User: One residue stands out at this site: a tryptophan on a strand of the target, which a nanobody reaches with a phenylalanine from its third loop. The target is a DUF4242 domain-containing protein from Gammaproteobacteria. Here are the two starting sequences, each numbered straight along the chain shown.

Target: MSYLVMERTFDEPMLDADLARMGERLGPCLQDHSVQWLRSYLSSDRRRMICTFQAPDAEAVRMAYRTAGYPFERVWQAMVLPTDAGLAPPTS

Starting nanobody: QVQLQESGGGLVQAGGSLRLSCVASGRSISEDLMVWFRQAPGKERKFVAAILGTRPSYAESVKGRFTISRDNAKNTVHLQMNSLKPEDTAVYYCHSLAFRGFINYWGKGTQVTVSS

What does the starting interface look like?

Reply: The tryptophan is the target's Trp37. The binder's Phe102 packs against it and against Met22, Gly23, Leu26, Gly27 and Leu30 of the target. Nearby, the binder's Leu33 covers Asp16, Leu19 and Ala20, its Arg55 pairs with Asp16, and its Asn104 hydrogen-bonds to the backbone of Gly23. Everything here, structures and outcomes alike, comes from computer models, and no experiment has checked any of it. Each trial is compared with the baseline, the best design so far, and a variant replaces the baseline only if it is predicted to be better.

User: The first trial pairs arginine in place of Val35 with tryptophan in place of Arg100. Val35 packs on the target's Ala20, while Arg100 only grazes Thr91. Is this double variant a better binder than the baseline?

Reply: Disagree with that claim: it is predicted to bind far worse, so the baseline stays. The model finds no reliable placement for the variant, so its new contacts can't be read. One likely factor is a large, charged arginine replacing a small nonpolar side chain beside an alanine, but the trial can't separate the two mutations.

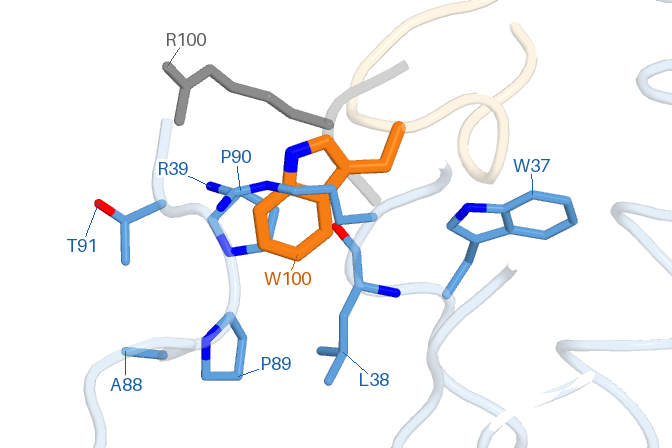
Tryptophan (orange) in place of the binder's Arg100 (gray), laid onto the earlier design's pose near the target's Trp37, Pro90 and Thr91 (blue). In every panel, a dashed line is a polar contact in that particular model; the text counts only contacts that most of the models share.

User: Next comes isoleucine in place of Val35, alone. The valine's contact is again Ala20. Does that compromise binding?

Reply: Yes, the prediction is that it does, and plainly. Here too the pose is too uncertain to give contacts. Isoleucine is as greasy as valine but larger, so limited room beside Ala20 is a possible reason, no more than that.

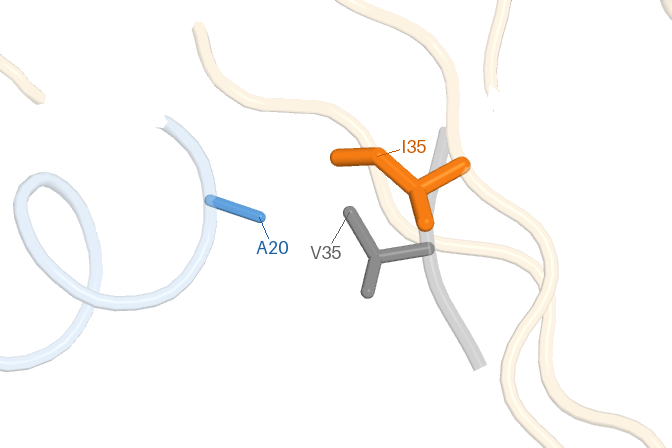
Isoleucine in place of the binder's Val35, beside the target's Ala20.

User: Now serine in place of Arg100 together with isoleucine in place of Gly101. Arg100 grazes Thr91 and Gly101 grazes Trp37. Would that be an upgrade?

Reply: No, a downgrade by prediction, and the baseline is kept. The model doesn't settle on a dependable pose. Isoleucine brings a bulky side chain to a position that had none, right by Trp37, which may crowd the site. The serine could also contribute.

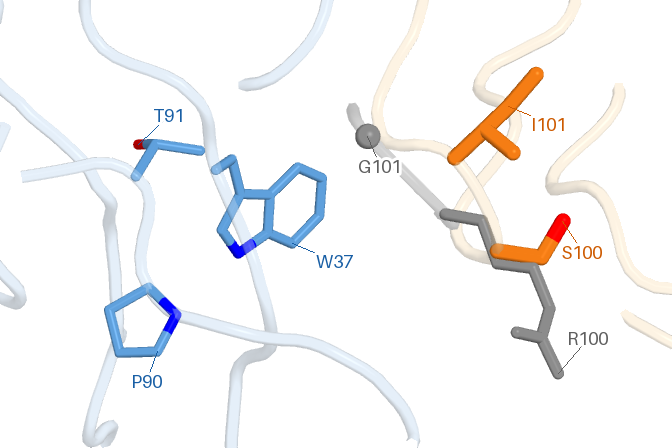
Serine in place of the binder's Arg100 and isoleucine in place of Gly101, near the target's Trp37, Pro90 and Thr91.

User: The next trial puts serine in place of Gly101 and tyrosine in place of Phe102. Phe102 is the residue with the broad contact around Trp37, and Gly101 touches that tryptophan lightly. Gain, loss or neutral?

Reply: Loss, and a large one, according to the prediction. No contacts can be trusted for this variant. Tyrosine adds a polar hydroxyl to a side chain surrounded mostly by nonpolar residues, which may be costly, but serine at 101 changes at the same time.

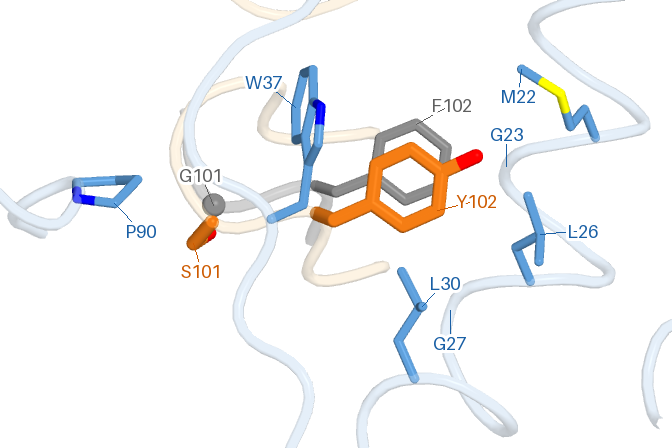
Serine in place of the binder's Gly101 and tyrosine in place of Phe102, facing the target's Leu26, Leu30 and Trp37.

User: Tyrosine in place of Phe102 returns, this time with asparagine in place of Leu33. Leu33 packs on Asp16, Leu19 and Ala20. Would the binder hold the target more firmly?

Reply: No, it is predicted to hold far less firmly. The modelled pose is again unreliable. Both mutations add polarity where the baseline has a purely nonpolar side chain, which fits the result, though neither can be blamed alone.

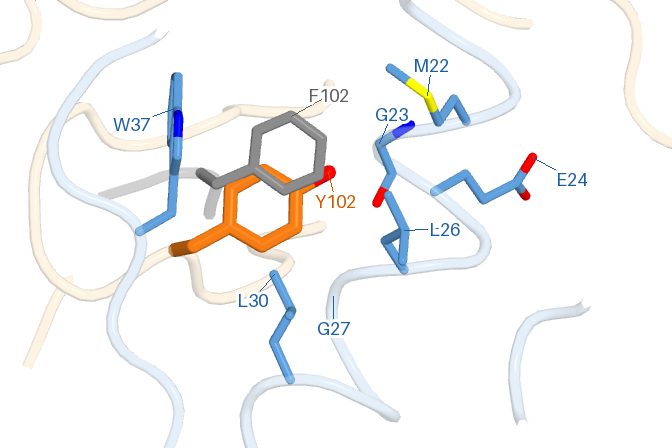
Tyrosine in place of the binder's Phe102, among the target's Met22, Leu26, Leu30 and Trp37.

User: This trial combines aspartate in place of Arg55 with leucine in place of Asn104. Arg55 forms a salt bridge with Asp16, though the target's Arg46 is also close by. Asn104 uses its side chain to hydrogen-bond to the backbone of Gly23. If built, would it beat the baseline?

Reply: Probably not; the prediction has it falling short. The model can't place it with confidence. Aspartate would swap an attraction to Asp16 for a repulsion, and leucine's side chain can't hydrogen-bond. Either loss could matter, and the trial doesn't say which does.

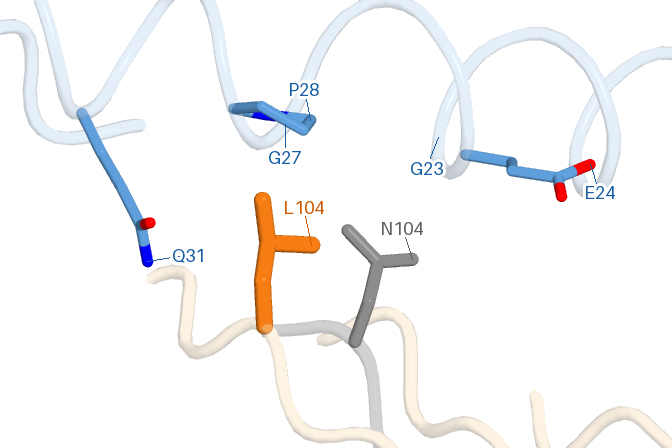
Leucine in place of the binder's Asn104, near the target's Gly23, Glu24 and Gly27.

User: Consider leucine in place of Phe102 with threonine in place of Asn104. The phenylalanine has its wide contact around Trp37, and the asparagine has its hydrogen bond to Gly23. Is this variant the better binder?

Reply: Agree, it is predicted to bind better, and both mutations carry forward into a new baseline. Leu102 packs on Leu26, Leu30 and Trp37, a shorter list than phenylalanine had, while Thr104 packs on Gly23 and Glu24. Elsewhere, Ser57 gains a hydrogen bond to Asp16 and Trp106 gains one to Glu24, Ala50 now packs on Asp16, and Val35, Phe37 and Phe47 give up some packing on Ala20 or Glu24. Leucine keeps position 102 nonpolar, and the new hydrogen bonds may help, but credit can't be divided between the two.

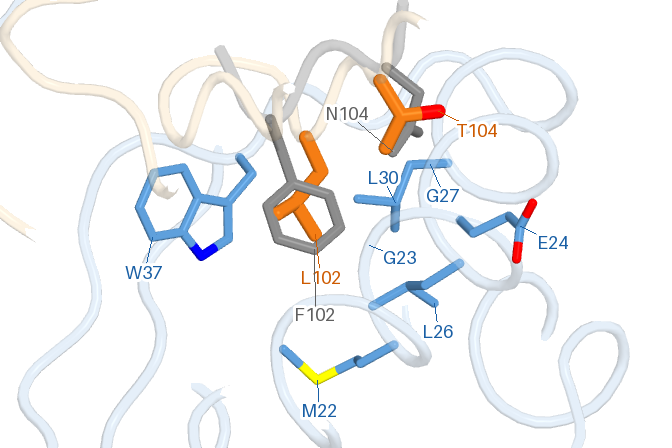
Leucine in place of the binder's Phe102 and threonine in place of Asn104, near the target's Gly23, Glu24, Leu30 and Trp37.

User: From that baseline, take histidine in place of Tyr105, a residue with no steady contact with the target. Does it compromise binding?

Reply: No, it's a predicted improvement, and a large one, so His105 joins the baseline. The histidine itself makes no steady contact either. The changes are nearby: the binder's His95 now packs on Ala20 and hydrogen-bonds to Glu24, and Leu97 shifts from Gly23 to Leu19. The benefit therefore looks indirect, perhaps through His95 meeting the acidic Glu24.

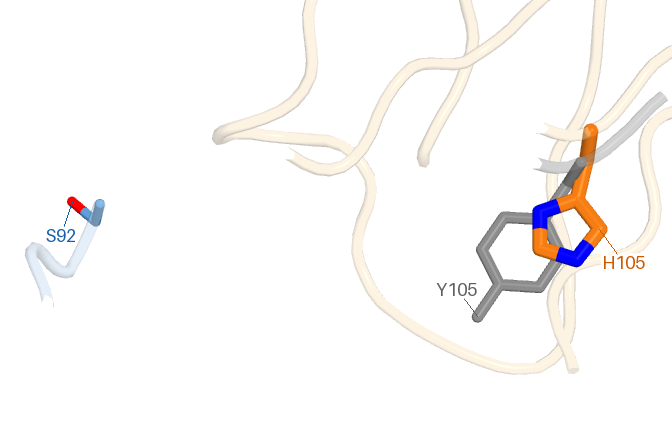
Histidine in place of the binder's Tyr105, with the target's Ser92 drawn.

User: Now aspartate in place of Glu31 plus valine in place of Thr104. Glu31 brushes Thr91 and Ser92. Thr104 packs on Gly23 and Glu24 and hydrogen-bonds to Glu24. Would this be an upgrade?

Reply: No, more of a wash in the prediction, so the baseline doesn't change. Asp31 makes no steady contact, and Val104 keeps only Gly23. The hydrogen bonds from position 104 and His95 to Glu24 disappear, as do Leu97's packing on Leu19 and Arg100's hydrogen bond to the backbone of Pro90. Those losses would suggest a weaker binder, so the contacts don't explain the even result.

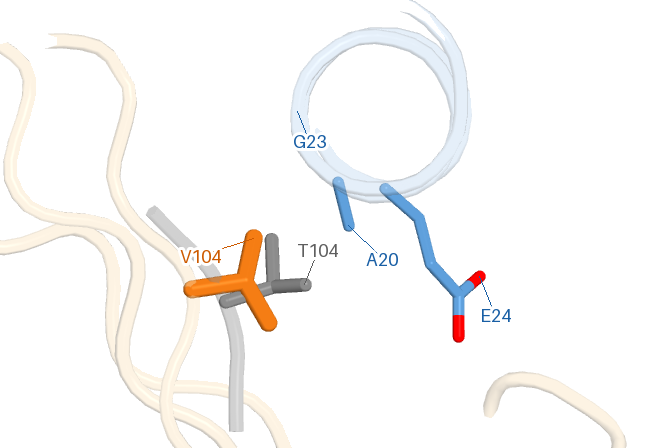
Valine in place of the binder's Thr104, near the target's Ala20, Gly23 and Glu24.

User: The next pair is methionine in place of Leu102 and asparagine in place of Thr104. In the current baseline Leu102 reaches Met22, Gly23, Leu26, Gly27, Leu30 and Trp37, and Thr104 has its contacts with Gly23 and Glu24. Gain, loss or neutral?

Reply: Loss, predicted to be large. No trustworthy pose comes out, so there are no new contacts to compare. Methionine is still nonpolar, so polarity at 102 can't be the reason; its longer, differently shaped side chain may fit less well, or the asparagine may be at fault.

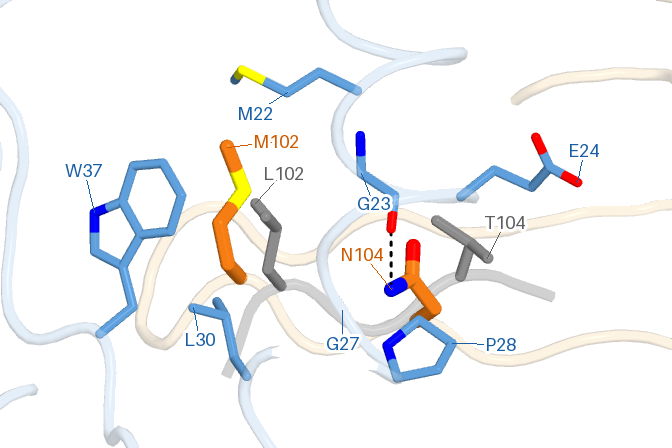
Methionine in place of the binder's Leu102 and asparagine in place of Thr104, near the target's Gly23, Glu24, Leu30 and Trp37.

User: Then try methionine in place of Leu102 by itself, against those same six contacts. Would the binder hold on more firmly?

Reply: No, less firmly, the model predicts, though the drop is smaller than for the pair. Met102 still packs on Met22, Gly23, Leu30 and Trp37 but loses Leu26 and Gly27. With greasiness preserved, the likely issue is how well the side chain's shape fills the space.

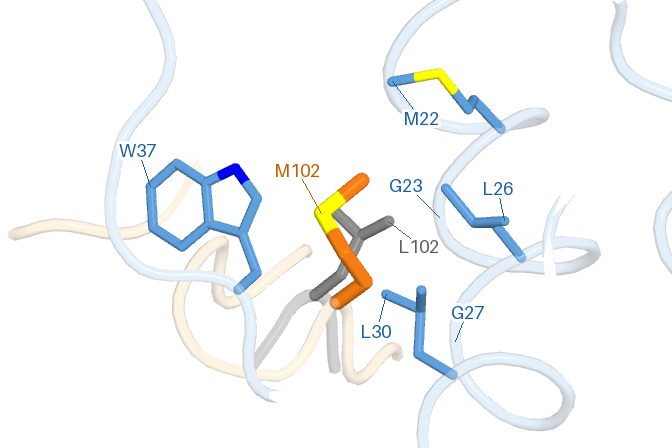
Methionine in place of the binder's Leu102, near the target's Leu26, Gly27, Leu30 and Trp37.

User: Here are tyrosine in place of Arg55 and serine in place of Gly101. Arg55 pairs with Asp16 and lies near Arg46, and Gly101 grazes Trp37. Would this variant beat the baseline?

Reply: Probably not; it is predicted to fall far short. The pose is too doubtful to read. Tyrosine has no positive charge to offer Asp16, which may cost something, but serine at 101 is an equally open suspect.

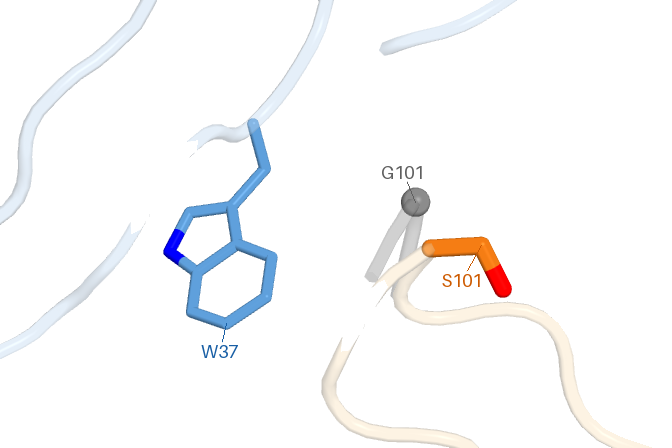
Serine in place of the binder's Gly101, beside the target's Trp37.

User: Next, glycine in place of both Ala50 and Thr54. Ala50 packs on Asp16, while Thr54 has no steady contact. Is the double variant a better binder?

Reply: Agree, the prediction favors it, and both glycines enter the baseline. Gly50 only skims Asp16, and Gly54 touches nothing steadily. The backbone of Phe99 gains a hydrogen bond to Trp37, while Arg100 loses its bond to the backbone of Pro90. With one gained and one lost, the contacts don't clearly account for the improvement.

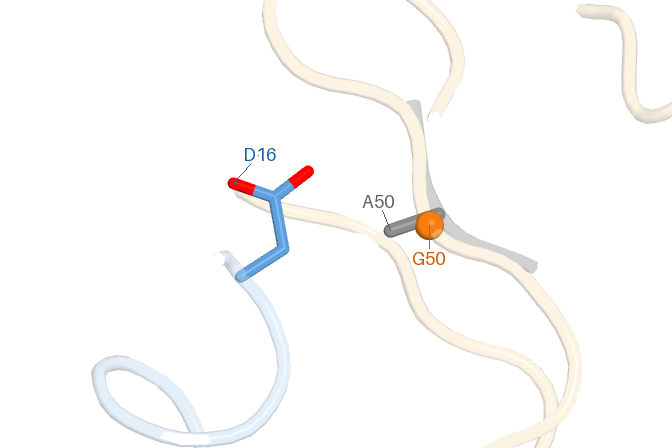
Glycine in place of the binder's Ala50, next to the target's Asp16.

User: Now glutamate in place of Leu97 and tryptophan in place of Phe99. Leu97 packs on Leu19, and Phe99 hydrogen-bonds to Trp37 through its backbone. Does this compromise binding?

Reply: Yes, severely, by prediction. The model offers no dependable contacts. Glutamate sets a negative charge where a nonpolar side chain met a leucine, a plausible cause, but the bulkier tryptophan can't be ruled out.

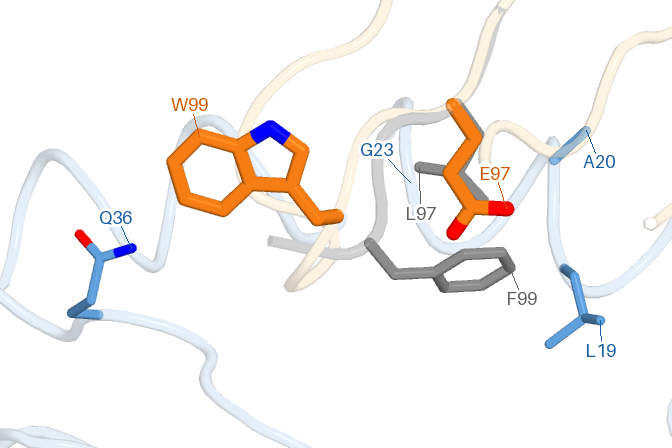
Glutamate in place of the binder's Leu97 and tryptophan in place of Phe99, laid onto the earlier design's pose near the target's Leu19, Ala20 and Gly23.

User: Take serine in place of Ala98 and glutamine in place of Arg100. Ala98 makes no steady contact, and Arg100 now lightly touches Trp37. Would that be an upgrade?

Reply: Yes, a predicted upgrade, and both mutations are carried forward. Ser98 still has no steady contact, Gln100 lightly touches Pro90, and a backbone hydrogen bond between Gly101 and Trp37 is lost. Nothing in those contacts explains the gain.

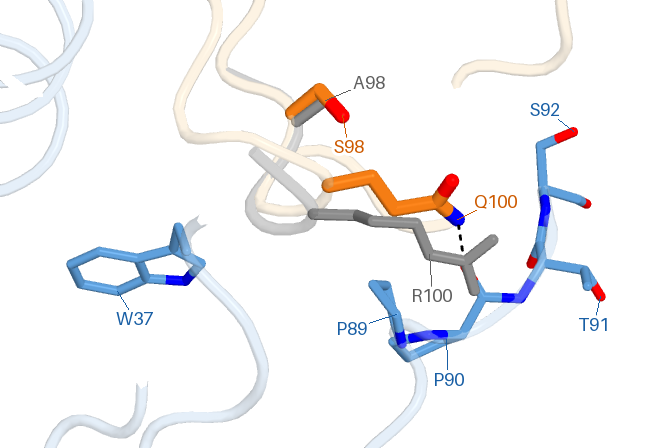
Serine in place of the binder's Ala98 and glutamine in place of Arg100, near the target's Trp37, Pro90 and Thr91.

User: Try glutamine in place of Leu33 with glycine in place of Leu102. Leu33 packs on Asp16 and Leu19, and Leu102 has its six-residue contact around Trp37. Gain, loss or neutral?

Reply: Loss, and the model predicts a large one. Gln33 hydrogen-bonds to the backbone of Asp16 and Ala20, and Phe99 now packs on Trp37, yet Gly102 merely brushes Gly23, Gly27 and Trp37, and Leu97 loses Leu19. Removing the whole side chain at 102 probably costs more than the new bonds return, though the mutations were not separated.

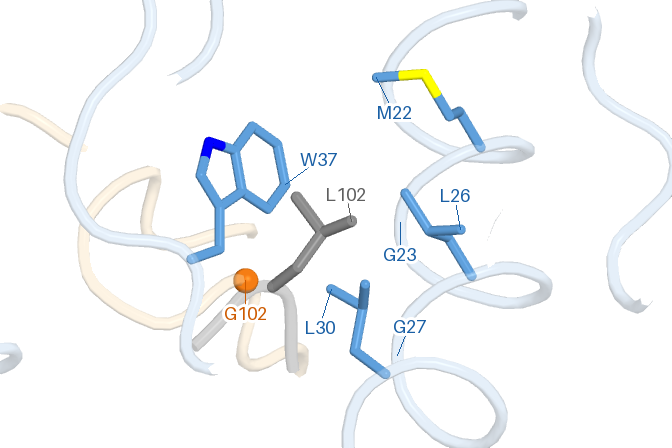
Glycine in place of the binder's Leu102, near the target's Met22, Leu26, Leu30 and Trp37.

User: What about serine in place of Gly101 on its own, where the glycine grazes Trp37? Would the binder hold on more firmly?

Reply: No, far less firmly, according to the prediction. Ser101 still grazes Trp37, and the one listed change is that Leu102 loses Gly27. Serine's side chain is small, but it may be enough to disturb its neighbor.

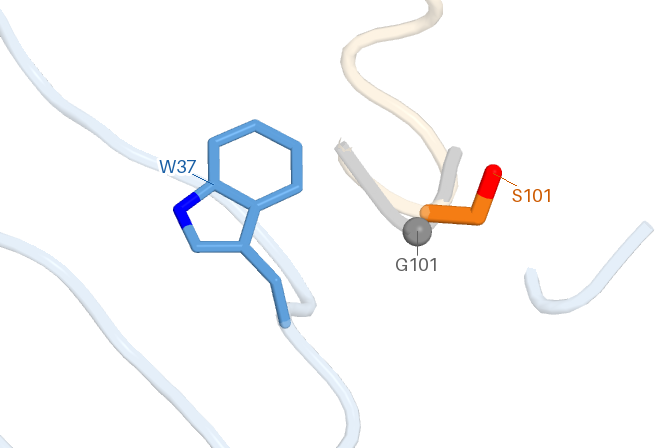
Serine in place of the binder's Gly101, beside the target's Trp37.

User: Which design stands as the overall best?

Reply: The baseline that holds both Ser98 and Gln100. It also carries Gly50, Gly54, Leu102, Thr104 and His105, and is predicted to bind far better than the starting nanobody.

Final nanobody: QVQLQESGGGLVQAGGSLRLSCVASGRSISEDLMVWFRQAPGKERKFVAGILGGRPSYAESVKGRFTISRDNAKNTVHLQMNSLKPEDTAVYYCHSLSFQGLITHWGKGTQVTVSS

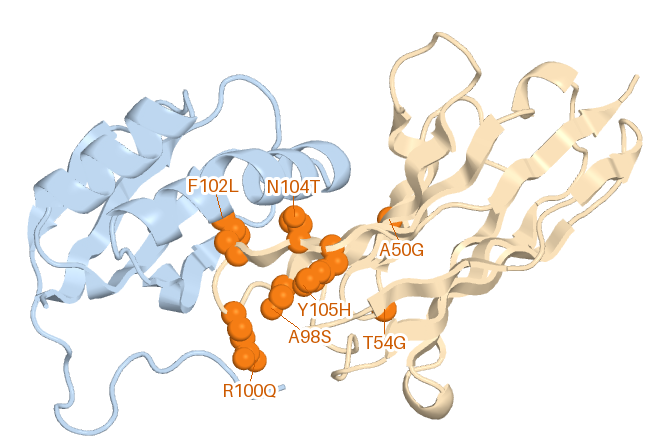
The whole final complex, with the target in pale blue, the binder in pale orange and the side chains that differ from the start as orange spheres.

User: So what does this target want from a binder?

Reply: Above all, the predictions favor a nonpolar side chain of the right shape at binder position 102, filling the space between Trp37 and the helix residues Met22 to Leu30. Leucine does best there; methionine alone is worse, and tyrosine and glycine appear only in losing pairs. Position 101 should stay glycine: serine alone is predicted to be very harmful, and isoleucine fails in a pair.

Around that center, keep Leu33 and Leu97 nonpolar against Asp16 and Leu19, though their polar replacements were only tried alongside other mutations. Val35 is best left alone, since even isoleucine is predicted to hurt. Glu24 suits hydrogen-bonding partners such as His95, Thr104 and Trp106, but valine at 104 comes out even in its pair, so that bond isn't clearly essential. Arg55 is worth keeping, with doubt: both replacements came in pairs, and in the final model it no longer shows its salt bridge with Asp16, only its closeness to Arg46.

Positions with little direct contact still matter. Histidine at 105 brings a large predicted gain by itself, while the glycines at 50 and 54, and Ser98 with Gln100, help as pairs for reasons the contacts don't reveal.